# Shaping a minibinder for a Lactococcus glyoxalase

The surface this minibinder covers on Lactococcus glyoxalase combines beta strands with a neighboring helical stretch. It offers exposed backbone for hydrogen bonds, hydrophobic side chains to pack against, and several charges.

Target sequence: MAFNICVNLYVKEVEKEVDFFRSIGFLEIERHKMENSDSVVISPLSDGNAFLQIWDIEFIKKVSPEVANDKPSLLFTVYNIEEMNEKLKKITPTTSDLMDANGKKAFNFQSPSGNYYAFMEI

Starting binder, 92 residues: GSRLKVVAAQRGIPKNQAFAQPFNPDREPVDPDAVEDEVIETVREYLRENGDDPDNYRLLGYFNSRDGDTLVVYAIVELPSGELVALDMEKN

At the start, binder L60 and Y62 form backbone hydrogen bonds with target E35 and K33, while binder F19, F23 and F63 cover largely hydrophobic patches. All structures and outcomes here are computed, with each effect reflecting a model's assessment of the interface rather than a measurement.

## Q to S at position 21, N to A at position 64

Q: What do smaller side chains do in the binder's loop and second strand?

A: The modelled interface improves, making this candidate the running best. Neither position makes substantial contact before or after, but binder L60 gains target F59, and binder F19 trades target M34 for S64, among other shifts. Neither substitution can be credited alone.

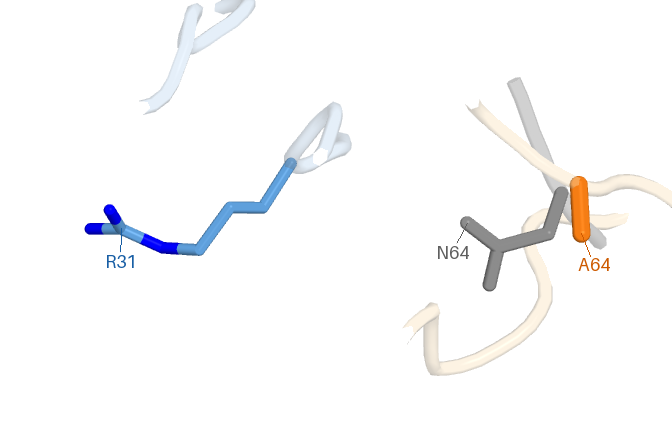
N to A at position 64 near target R31, with the old side chain gray, the new one orange and target residues blue. Throughout, dashed lines are the polar contacts of just the one model drawn; the discussion ignores those that don't recur across predictions.

## P to Y at position 32, R to Y at position 58

Q: How do tyrosines fare in the first helix and second strand?

A: They are computed to be strongly unfavorable. Binder P32 rests against target K33, and R58 forms a salt bridge with target E35. Tyrosine cannot supply that charge, a possible cause, though the candidate has no reliable placement to inspect.

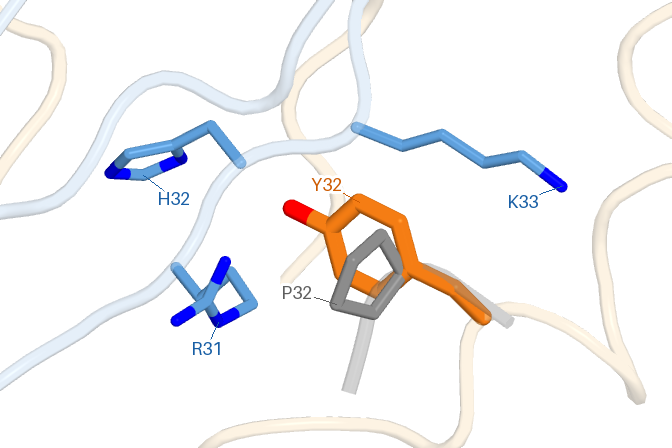
P to Y at position 32, with target R31, H32 and K33.

## F to A at position 19, Y to H at position 74

Q: What if the loop loses a ring and the third strand gains histidine?

A: The modelled interface is about as good as before, and the running best stays. Binder F19 lies against target W55, F59, V63 and S64, whereas alanine only grazes target N8 and Y10. Position 74 has no lasting contact either way. The contacts do not explain this tolerance.

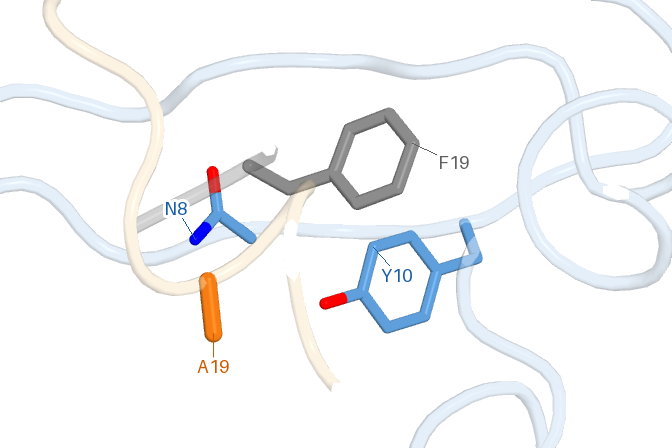
F to A at position 19 near target N8 and Y10, with the old binder overlaid on the new pose.

## R to H at position 58, L to N at position 60

Q: How does the second strand respond to histidine and asparagine?

A: This candidate is expected to be a much weaker binder, and its placement is uncertain. Binder R58 pairs with target E35, while L60 covers target F59 and K62. Mostly neutral histidine and polar asparagine plausibly undermine the salt bridge and the packing together.

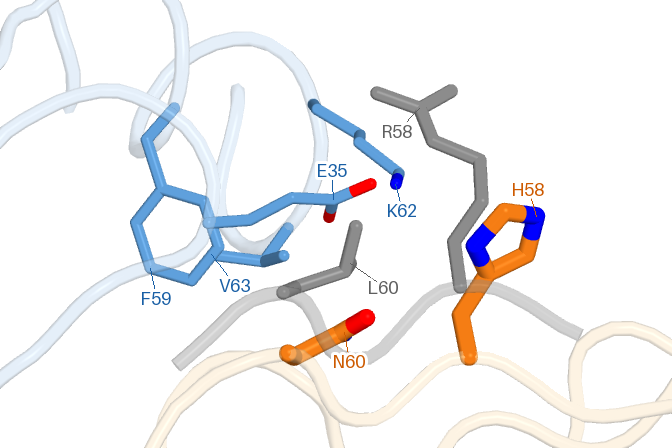
L to N at position 60 and R to H at position 58, with target E35, F59, K62 and V63.

## N to S at position 16

Q: What comes of shortening one polar loop residue?

A: The substitution is expected to help and is carried forward. Asparagine brushes target S64, E66 and V67, and serine only E66. Elsewhere, binder F63 gains packing with target M34 and W55, and I76 with target F59, while F19 leaves target S64. The smaller residue may let the hydrophobic surfaces settle together.

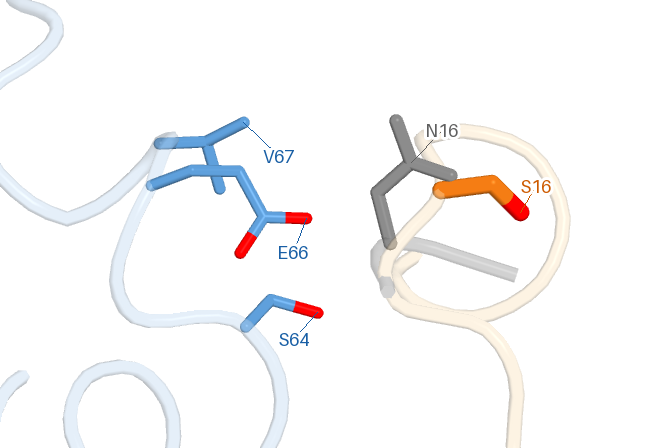
N to S at position 16, with target S64, E66 and V67.

## K to Y at position 15, Y to E at position 62

Q: What if the loop gains a tyrosine and the second strand loses one?

A: The modelled interface deteriorates. Position 15 exchanges packing against target P65 for a backbone hydrogen bond with target V63. Position 62 keeps its backbone bond to target K33 but stops packing against it. The lost packing may outweigh the gains, which include a salt bridge from binder E36 to target K33.

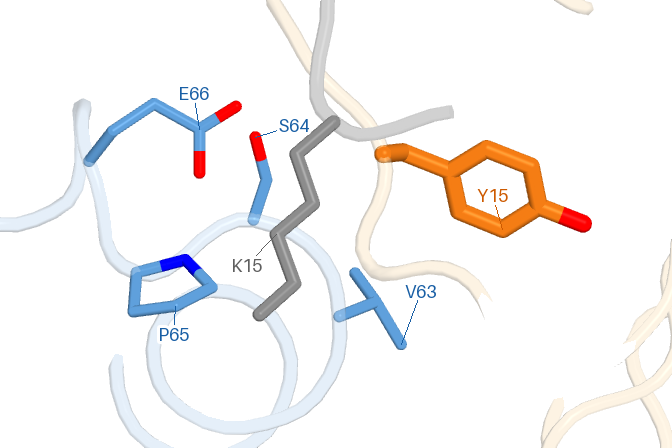
K to Y at position 15, with target V63, S64, P65 and E66.

## D to Q at position 33, L to H at position 59

Q: How do a neutral helix residue and a more polar strand residue fare?

A: Together they are expected to hurt greatly, leaving no dependable pose. Binder D33 forms a salt bridge with target K33, which glutamine cannot reproduce. Binder L59 only skims target E35, but might support the binder's own fold.

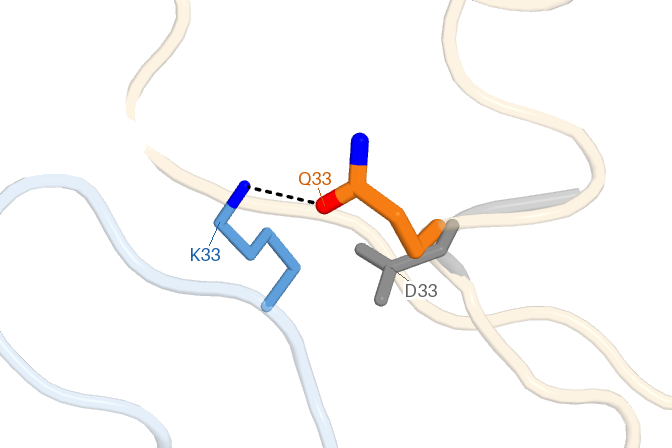
D to Q at position 33, with target K33.

## F to A at position 23, R to E at position 58, F to M at position 63

Q: What follows from replacing two interface rings and reversing a charge?

A: The modelled interface deteriorates sharply, with no trustworthy arrangement. Binder F23 covers target C6, E30, V41 and F51, and F63 covers target H32, M34 and W55. Both rings disappear, and glutamate at 58 could repel target E35. Any of these might be responsible.

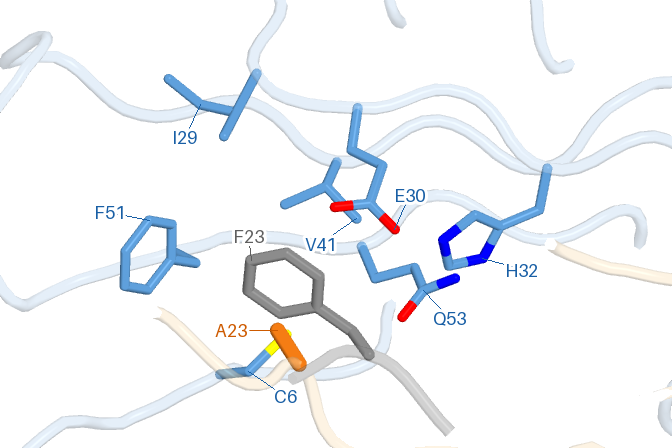
F to A at position 23, overlaid on the earlier pose near target C6, E30, V41 and F51.

## A to I at position 20, S to N at position 21, E to Q at position 78

Q: What about a bulkier loop and one less charge on the third strand?

A: A much weaker binder is expected, with its position unresolved. Binder A20 has no stable contact, and S21 lightly meets target N8, Q53 and W55. Crowding there is possible, and glutamine at 78 also forfeits a salt bridge with target K62.

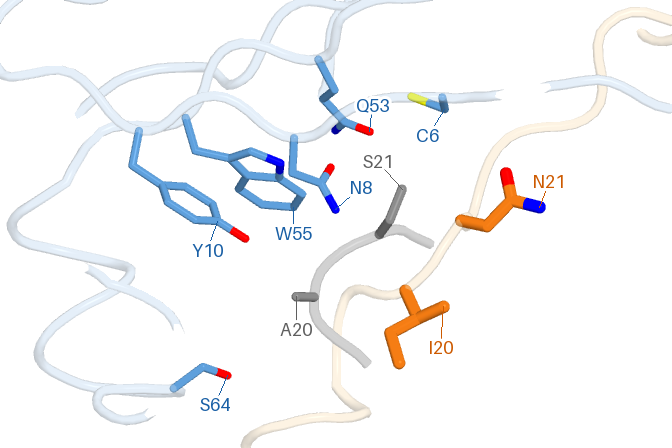
S to N at position 21 and A to I at position 20, near target N8, Q53 and W55.

## D to H at position 26, L to I at position 59

Q: Do loop and strand positions with little target contact matter?

A: This pair is computed to be highly unfavorable and yields no credible pose. Binder D26 has no consistent target partner and L59 merely brushes target E35, so the contacts leave the result unexplained.

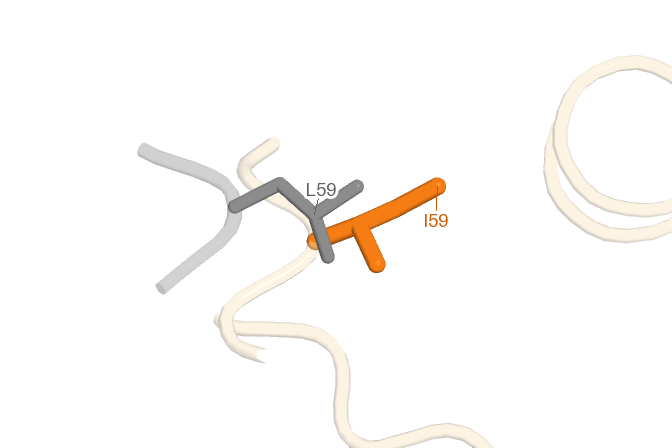
L to I at position 59, with no target residue close enough to draw.

## F to M at position 19

Q: How does a flexible hydrophobic chain compare with this loop ring?

A: Methionine is expected to hurt. In the running best, F19 rests on target V63, whereas methionine reaches target W55, F59 and I60. Meanwhile binder F63 loses target M34 and W55, and I76 loses target F59, suggesting that methionine unsettles its neighbors' packing.

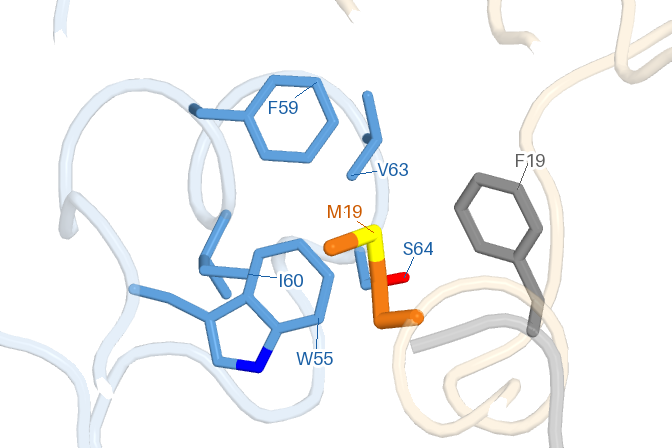
F to M at position 19, with target W55, F59, I60 and V63.

## K to V at position 15, E to W at position 78

Q: What happens when two charged binder residues become hydrophobic?

A: The modelled interface deteriorates severely, and no placement is convincing. Loop residue K15 lies against target P65, and strand residue E78 pairs with target K62. Tryptophan removes that attraction and adds bulk, though valine may also contribute.

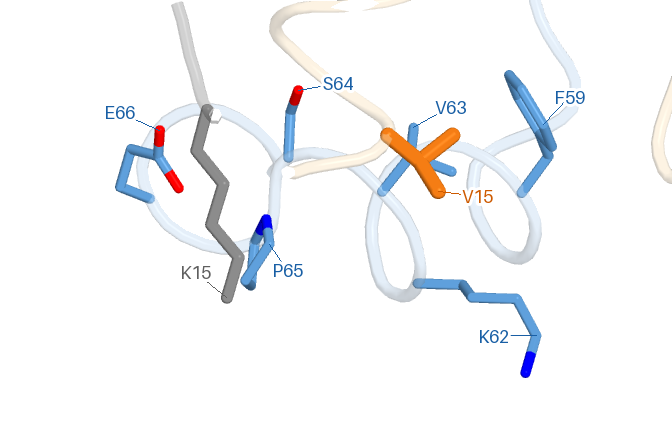
K to V at position 15, overlaid on the earlier pose near target K62, V63, P65 and E66.

## S to Q at position 21, A to L at position 64

Q: What if these loop and strand positions grow again?

A: The combination is expected to hurt badly, leaving the pose in doubt. Binder S21 sits lightly against target N8, Q53 and W55, and A64 against target E30. There may be little room for longer side chains at one or both sites.

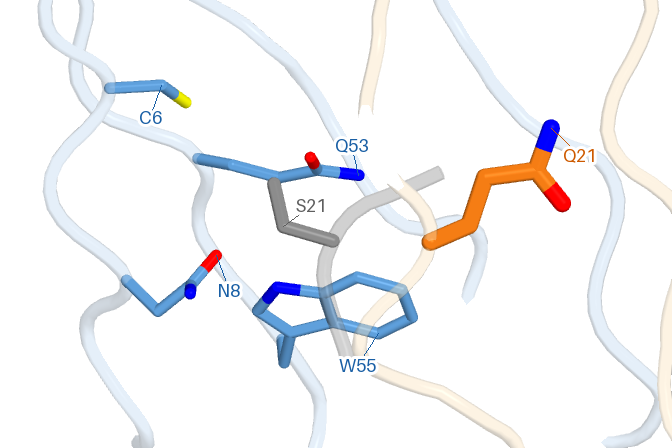
S to Q at position 21, overlaid on the earlier pose near target C6, N8, Q53 and W55.

## P to V at position 22, F to M at position 23

Q: How does the loop respond to two more flexible residues?

A: The candidate is expected to be a far weaker binder and cannot be placed reliably. Binder P22 grazes target W55, while F23 covers the patch around target V41 and F51. Proline may hold the loop in shape, and methionine may fit that patch less well than a ring.

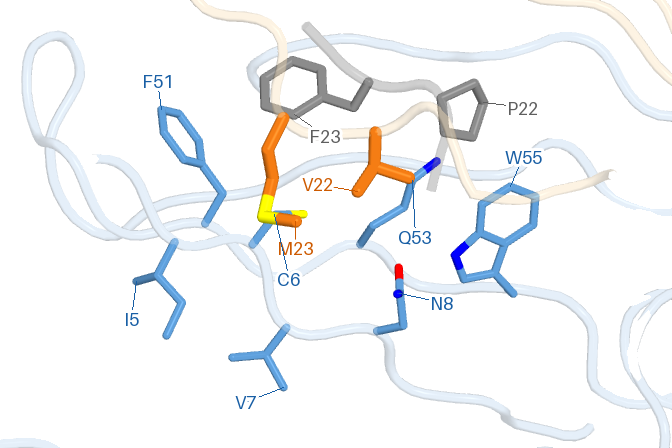
F to M at position 23 and P to V at position 22, overlaid on the earlier pose near target C6, F51 and W55.

## A to N at position 18, R to H at position 27

Q: What do asparagine and histidine bring to loop positions without steady contacts?

A: They are computed to be favorable, and both join the running best. Binder N18 now brushes target Y10, S64 and V67, while position 27 still has no regular partner. Such light contacts do not clearly explain the gain.

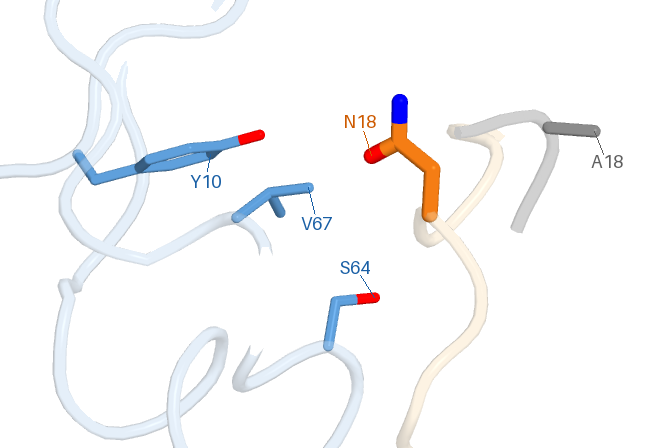
A to N at position 18 near target Y10, S64 and V67, with the old binder overlaid on the new pose.

## Q to R at position 10, N to S at position 18, F to T at position 23

Q: How do a first-strand arginine and two small loop hydroxyls fare?

A: The modelled interface deteriorates greatly. Threonine hydrogen-bonds to target E30 but gives up the ring's packing with target I29, V41 and F51. Binder R10 and S18 make no sustained contact. Hydrogen bonds from binder F19 to target S64 and binder S21 to target Q53 also vanish, suggesting a loosened loop.

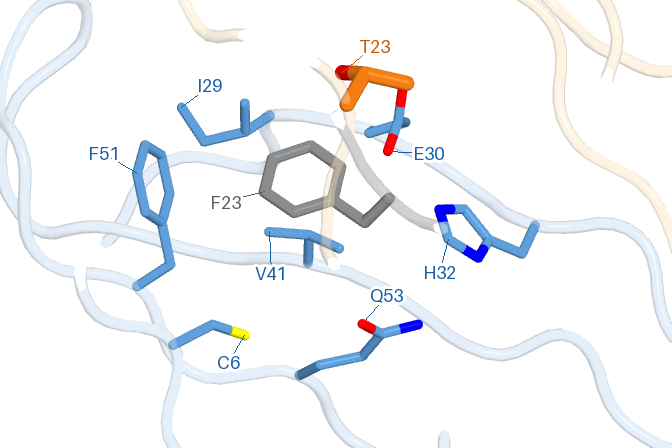
F to T at position 23, with target I29, E30, V41 and F51.

## A to Q at position 20, Y to M at position 62, Y to K at position 74

Q: What results from adding a loop glutamine and replacing two strand tyrosines?

A: This candidate is expected to be a stronger binder and becomes the running best. Methionine keeps both the backbone bond and the packing with target K33, where glutamate kept only the bond. Binder E36 gains packing and a salt bridge with that lysine. Positions 20 and 74 remain without stable contacts, though indirect contributions are possible.

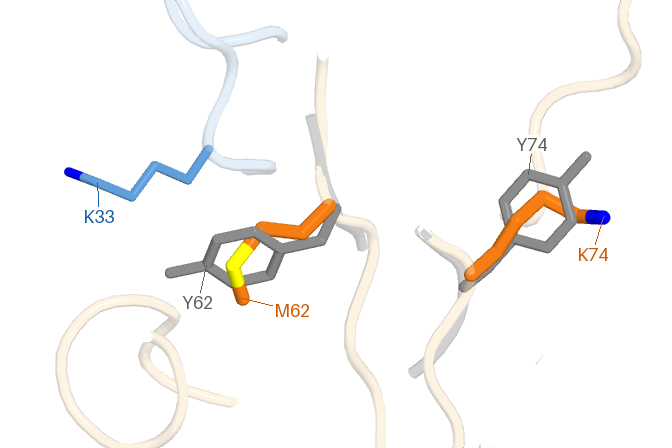
Y to M at position 62 and Y to K at position 74, with target K33.

## F to A at position 19, L to I at position 60

Q: How does the loop alanine behave alongside a second-strand isoleucine?

A: The pair is computed to be very unfavorable. Both positions keep their backbone bonds, and isoleucine still meets target F59. However, alanine loses the ring's packing with target W55, F59 and V63, and binder I76 loses target F59. Since alanine was tolerated earlier, either the ring matters more in this design or isoleucine carries a cost.

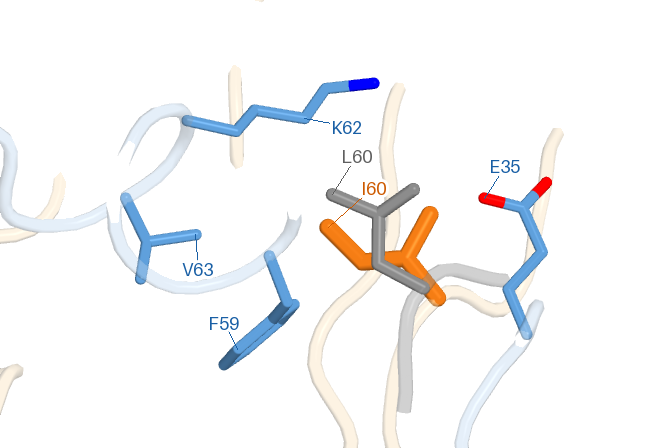
L to I at position 60, with target E35, F59, K62 and V63.

## I to P at position 13, F to W at position 63

Q: What do a loop proline and a larger second-strand ring do?

A: They are expected to hurt. Proline loses a glancing contact with target V63. Tryptophan retains target H32, M34 and W55, adds a hydrogen bond to H32 and reaches target F59, which binder I76 loses. The larger ring may displace I76, or proline may distort the loop.

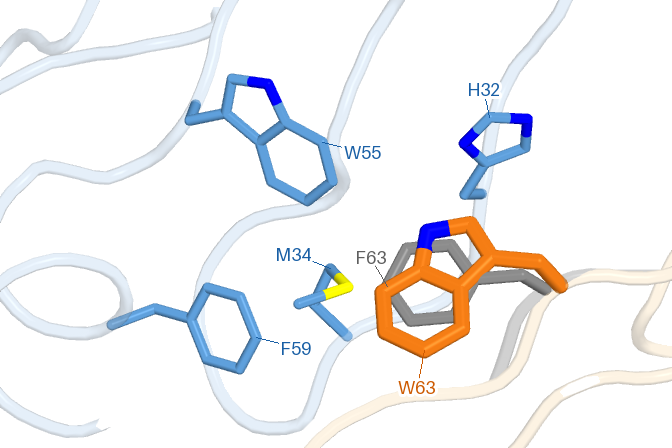
F to W at position 63, with target H32, M34, W55 and F59.

## The overall best design

The best candidate carries S16, N18, Q20, S21, H27, M62, A64 and K74, and is expected to be a much stronger binder than the starting design.

Final sequence: GSRLKVVAAQRGIPKSQNFQSPFNPDHEPVDPDAVEDEVIETVREYLRENGDDPDNYRLLGMFASRDGDTLVVKAIVELPSGELVALDMEKN

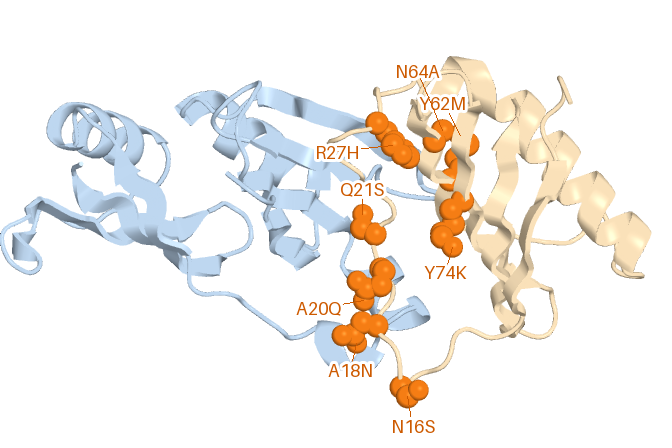
The final complex, with the target pale blue, the binder pale orange and side chains that differ from the start as orange spheres.

## What this target wants from a binder

The predictions favor a binder strand whose positions 60 and 62 bond to the backbone of target E35 and K33, with leucine and methionine supplying hydrophobic packing. Complementary charges surround it: binder D33 and E36 for target K33, binder R58 for target E35, and binder E78 for target K62.

They also favor phenylalanine at three binder positions. F19 covers target W55, F59 and V63, F23 covers target I29, E30, V41 and F51, and F63 covers target H32, M34 and W55. Binder I76 adds packing against target F59. Small residues suit binder positions 16, 21 and 64, with S21 hydrogen-bonding to target Q53.

Although most substitutions come in combinations, the predictions argue against removing salt bridges, replacing binder F23 or L59, enlarging positions 21 and 64, or gaining a new contact at the expense of neighboring hydrophobic packing.